# Mutations in a nanobody against a putative Yersinia phage tail fiber assembly protein

The starting design is a nanobody (VHH) that rests against its target, a putative phage tail fiber assembly protein from Yersinia, mainly through its CDR2 and CDR3 loops.

Target sequence, possibly a single domain: MSHATDMIGALSDEIEGLEDKDDNIPEKLRTDLKAWKQYRVAVKNIDVSLAPNIEWPVSPEAALTEA

Starting design: EVQLVESGGGLVQPGGSLRLSCAASGRTISDLVMAWYRQAPGKGRELVAGILPFDVPVYADSVKGRFTISRDNAKNTLYLQMNSLRPEDTAVYYCAALDPDGFSGKIFDEENFDYWGQGTLVTVSS

Residues are numbered sequentially along each chain, without an antibody scheme. Binder V33, P53, P100, F103 and I107 gather around target W56, while binder G105 and I107 form backbone-to-backbone hydrogen bonds with target W56 and I54, respectively. Framework residue L47 lies against target P52. All complexes are modeled and all binding outcomes are predicted from them, so nothing here is measured.

## 1. Positions 102 and 108

Changing G to M at position 102 and F to I at position 108, both in CDR3, is predicted to destabilize the complex. In the starting design, G102 only grazes target S59 and A62, and F108 covers target I54. The variant cannot be placed reliably on the target. Lost glycine flexibility or lost aromatic surface could be responsible.

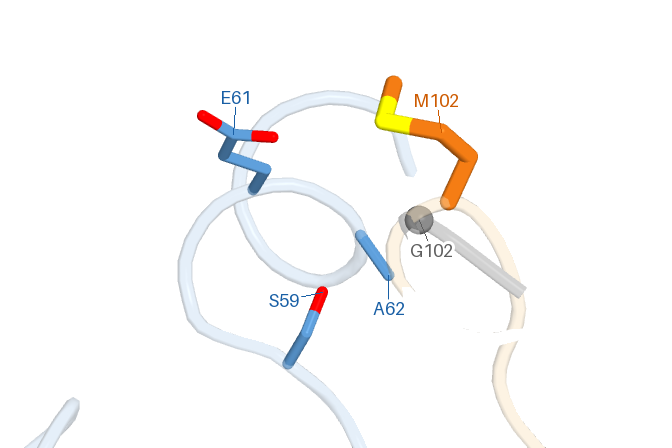
G to M at position 102 near target S59, E61 and A62, with the old side chain gray, the new one orange and target residues blue. Dashes in these pictures mark polar contacts in a single prediction; the text counts only contacts that most of the models share.

## 2. Positions 58 and 101

With V to L at position 58 and D to S at position 101, the prediction is about level, and the starting design is kept. In CDR2, leucine preserves valine's hydrophobic contacts with target V48 and A51 but gives up I54. In CDR3, serine touches the target as lightly as aspartate does. Binder D31 also loses its hydrogen bond to target S2, without an evident net cost.

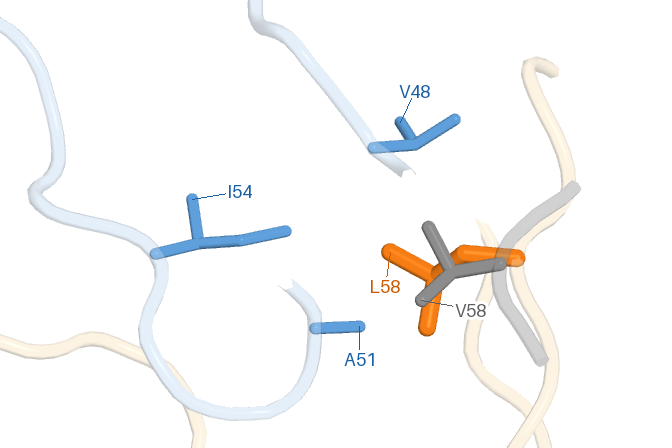
V to L at position 58, with target V48, A51 and I54.

## 3. Positions 57 and 105

The variant carrying P to W at position 57 and G to H at position 105 comes out behind in the prediction. P57 in CDR2 merely brushes target V48, whereas G105 pairs with the backbone of target W56. A side chain may be hard to accommodate where two backbones meet, but no dependable arrangement emerges, and the bulky tryptophan could also contribute.

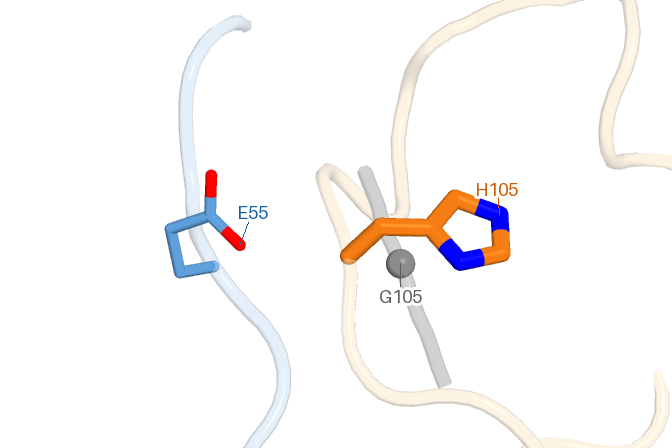
G to H at position 105, beside target E55.

## 4. Positions 53 and 105

Combining P to I at position 53 with G to F at position 105 is predicted to destabilize the complex. P53 in CDR2 nestles among target M1, V43 and W56, and the variant's own contacts are uncertain. Proline restricts a backbone and glycine permits unusual angles, so either replacement might reshape a loop beside target W56.

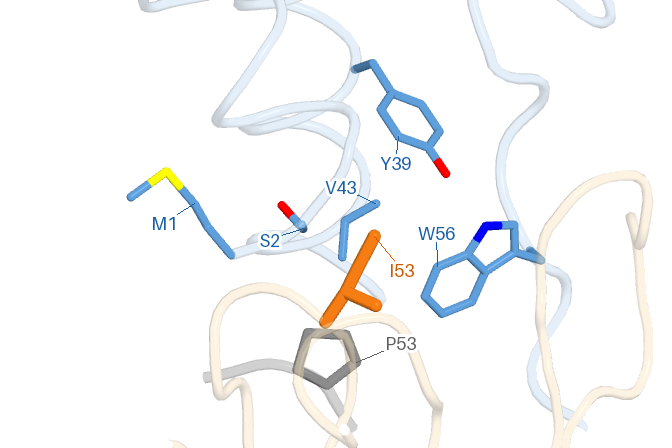
P to I at position 53, with target M1, S2, Y39, V43 and W56.

## 5. Positions 31 and 103

D to T at position 31 and F to Y at position 103 together fall behind the starting design in the prediction. Originally, D31 in CDR1 hydrogen bonds to target S2, and F103 lies against target W56. Tyrosine adds a hydroxyl that may be unwelcome in this nonpolar cluster, although the variant's placement is too doubtful to confirm it.

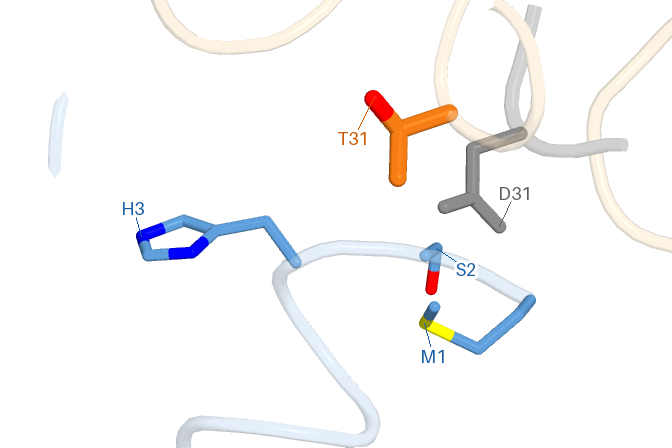
D to T at position 31, near target M1, S2 and H3.

## 6. Positions 103 and 107

A less stable complex is predicted for F to Y at position 103 with I to L at position 107. Both original residues contact target W56, and I107 also meets target I54 through packing and a backbone hydrogen bond. Leucine is the same size but branches farther from the backbone, which could disturb that fit. No trustworthy geometry is available, and the tyrosine remains equally suspect.

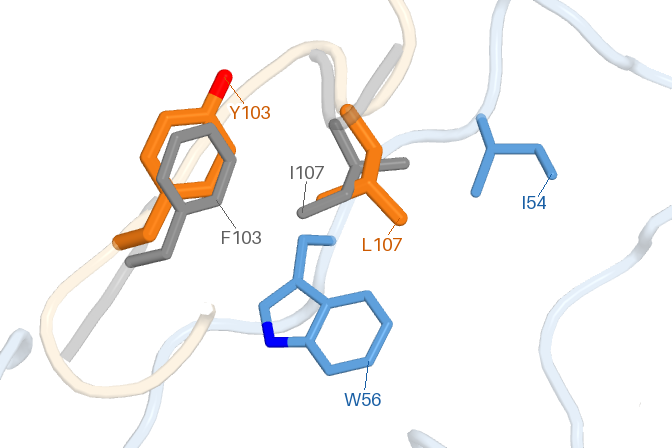
I to L at position 107 and F to Y at position 103, with target I54 and W56.

## 7. Positions 106 and 107

Mutating K to D at position 106 and I to F at position 107 leaves the variant behind in the prediction. K106 sits loosely beside target N53, I54 and E55. Aspartate might be repelled by target E55, and phenylalanine might crowd target I54 and W56. Both ideas are inferences, since the new contacts cannot be assigned.

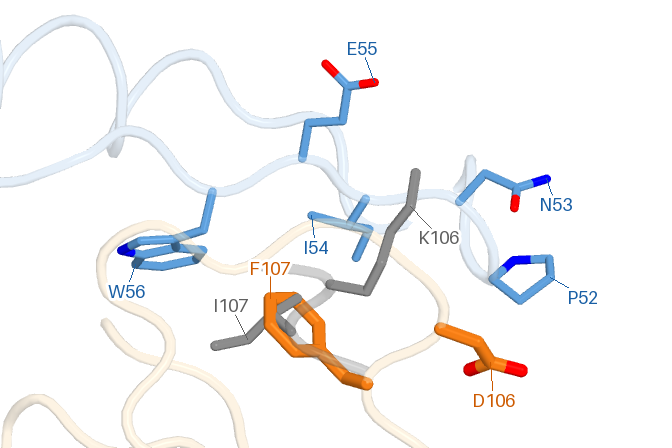
I to F at position 107 and K to D at position 106, along target P52 through W56.

## 8. Positions 100 and 107

P to G at position 100, paired with I to L at position 107, is predicted to destabilize the complex, so the starting design remains the best design so far. Glycine removes the ring that P100 presents to target W56 and probably loosens CDR3. As in variant 6, L107 accompanies an uncertain placement, but its own effect is not isolated.

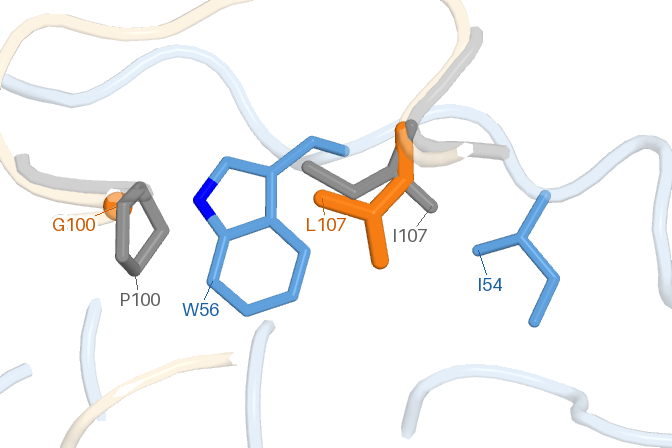
I to L at position 107 and P to G at position 100, with target I54 and W56.

## 9. Positions 53 and 104

The variant with P to L at position 53 and S to R at position 104 comes out ahead in the prediction, and both mutations are carried forward.

S104 has no consistent partner on the target. Arginine reaches the target's C-terminal stretch, hydrogen bonding to the backbone of A62 and T65 and lying against A62 and A67. Its long side chain ends in hydrogen-bond donors well suited to backbone carbonyls. L53 keeps proline's contact with target W56 but loses M1 and V43. Binder F54 also leaves target M1, and binder D31 now bonds to the backbone of target S2. The added arginine contacts are the likelier source of the gain, though the mutations arrive together.

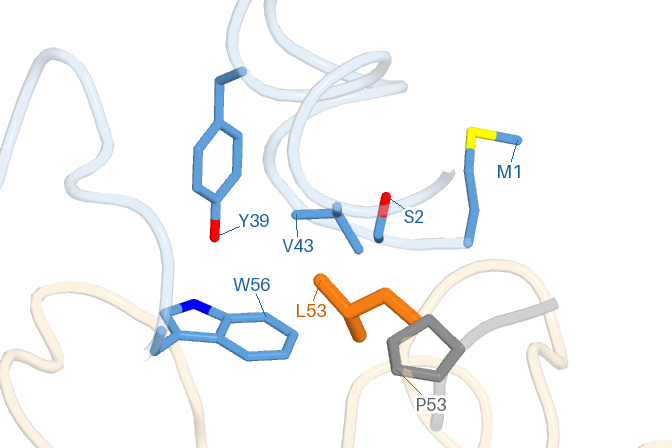
P to L at position 53, with target M1, S2, Y39, V43 and W56.

## 10. Positions 57 and 106

Adding P to L at position 57 and K to R at position 106 is predicted to stabilize the complex greatly, giving a new best design so far.

Where lysine only skims the surface, R106 rests on target N53 and hydrogen bonds to it, a natural pairing of guanidinium and amide groups. L57, like proline, hardly reaches target V48. Some packing disappears: binder V33 leaves target W56, binder L52 leaves target I46, and binder V58 leaves target I54. The new bond may help, and removing proline may relax CDR2, but the contacts do not explain so large a gain.

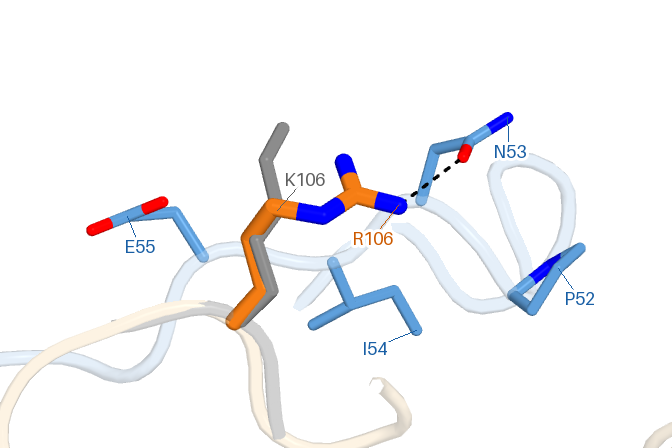
K to R at position 106, with target P52, N53, I54 and E55.

## 11. Positions 31 and 104

With D to T at position 31 and R to A at position 104, the variant comes out far behind the best design so far in the prediction. Alanine cannot reproduce arginine's hydrogen bonds or packing and only grazes target E66. T31 sits closer against target S2 than aspartate does, and binder V58 regains target I54. Losing the hold on the target's C-terminal stretch plausibly outweighs these additions, although T31 also appears in the unfavorable variant 5.

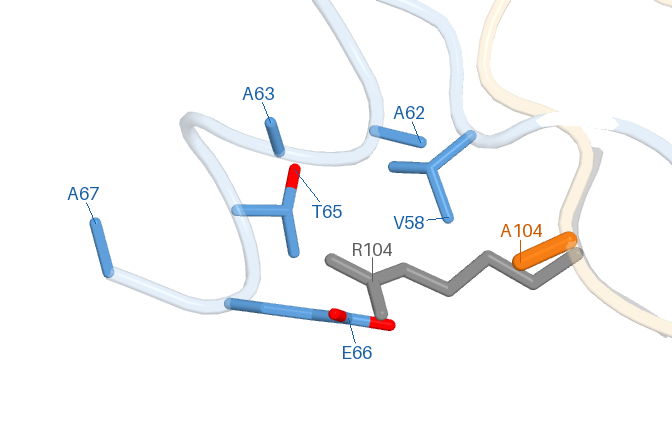
R to A at position 104, with target V58, A62, A63, T65, E66 and A67.

## 12. Positions 54 and 107

Strong destabilization is predicted for F to H at position 54 with I to T at position 107. In the best design so far, F54 lies along a target helix at R40, V43 and K44, where valine and the aliphatic stems of the basic residues offer a nonpolar surface. I107 covers target I54 and W56. Both mutations bring polarity into hydrophobic contacts, a possible reason that the variant finds no convincing position on the target.

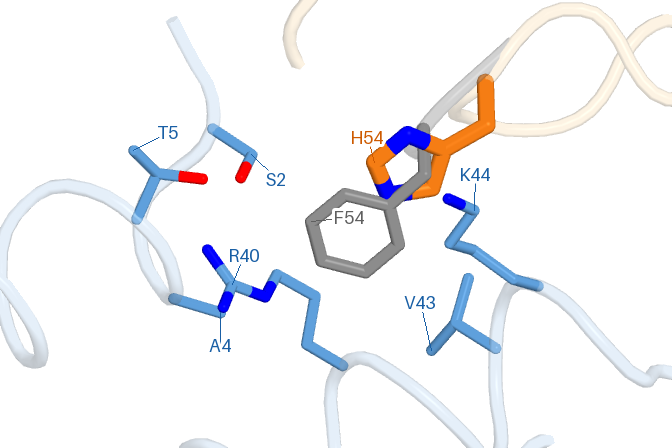
F to H at position 54, with target S2, A4, T5, R40, V43 and K44.

## 13. Positions 102 and 106

G to Y at position 102 and R to K at position 106 leave the prediction essentially unchanged and are not retained. Lysine loses the hydrogen bond and packing at target N53, while tyrosine gains contact with target E61 and T65. Binder L53, V58 and D101 pick up target Y39, I54 and S59, respectively, and R104 stops resting on target A62. Gains may offset losses, or arginine at position 106 may matter little.

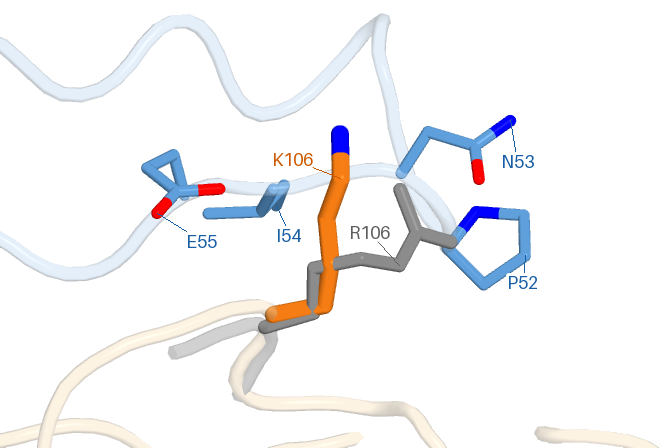
R to K at position 106, with target P52, N53, I54 and E55.

## 14. Positions 106 and 107

The prediction puts R to K at position 106 with I to V at position 107 about even with the best design so far, which is kept. Here lysine hydrogen bonds to target N53 and forms a salt bridge with target E55. Valine preserves the backbone bond to target I54 and the packing against I54 and W56, and binder V33 returns to target W56. Like isoleucine, valine is both nonpolar and branched next to the backbone, which may explain why it is tolerated.

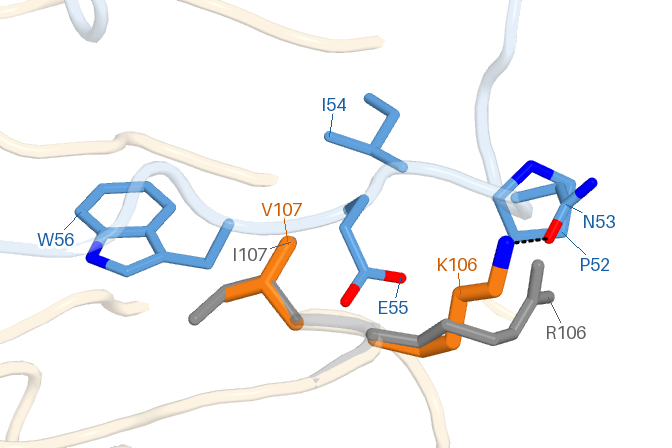
R to K at position 106 and I to V at position 107, along target P52 through W56.

## 15. Positions 101 and 104

Changing D to S at position 101 and R to P at position 104 is predicted to destabilize the complex sharply. Serine removes a negative charge near target E61 but gives up packing on target H3. Proline contacts target W56 instead of the C-terminal stretch and has no hydrogen-bond donor. New contacts from binder S30, D31 and V33 do not compensate. Because S101 is tolerated in variant 2, the loss of arginine is the more probable cause.

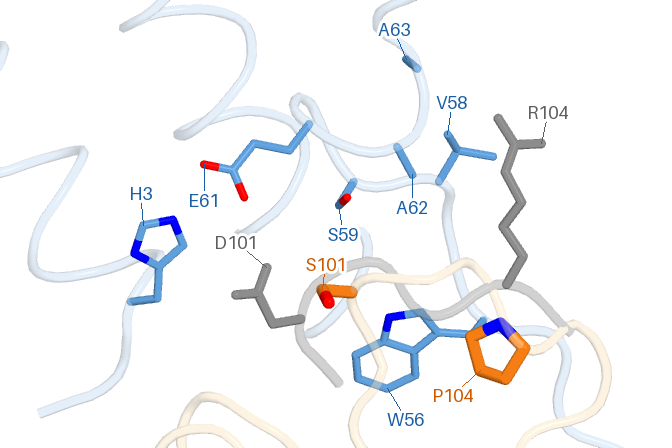
R to P at position 104 and D to S at position 101, with target residues including H3, W56, E61 and A62.

## 16. Positions 101 and 105

The variant with D to G at position 101 and G to I at position 105 comes out far behind in the prediction. G101 loses target H3. I105 keeps the backbone bond to target W56, but its neighbors are disturbed: F103 leaves target W56, and R104 loses its hydrogen bond and packing at target A62. Binder D31 and V33 gain contacts without making up the difference. Added bulk at 105, added flexibility at 101, or both may distort CDR3.

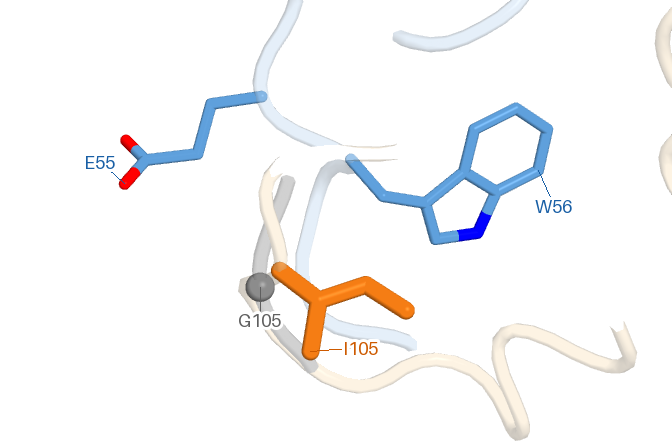
G to I at position 105, with target E55 and W56.

## The best design overall

Variant 10 is the best design and comes out far ahead of the start in the prediction, with moderate confidence in its modeled interface. It carries P to L at positions 53 and 57, S to R at position 104 and K to R at position 106.

Final design: EVQLVESGGGLVQPGGSLRLSCAASGRTISDLVMAWYRQAPGKGRELVAGILLFDVLVYADSVKGRFTISRDNAKNTLYLQMNSLRPEDTAVYYCAALDPDGFRGRIFDEENFDYWGQGTLVTVSS

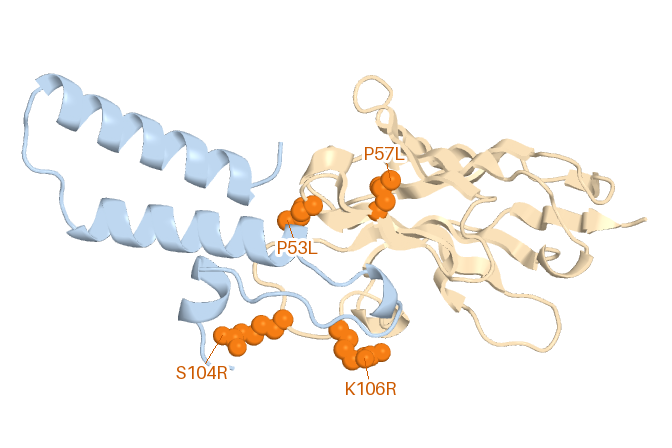
The whole final complex, with the target pale blue, the binder pale orange and side chains that differ from the start as orange spheres.

## What this target wants from a binder

The predictions favor a nonpolar cluster around target W56 and I54, supplied by binder L52, L53, P100, F103, I107 and F108, with binder F54 against the target helix. They also favor backbone pairing through glycine at binder position 105 and isoleucine or valine at 107. Beside this core, they favor arginine at 104 to reach the backbone of target A62 and T65, and arginine or lysine at 106 near target N53 and E55. Binder L57 accompanies a large predicted gain, though its role is unexplained.

Because the mutations come in pairs, individual preferences remain inferences. The predictions argue against alanine or proline at binder position 104, bulky residues at 105, an acidic residue at 106, leucine or phenylalanine at 107, and added polarity at 54, 103 or 107.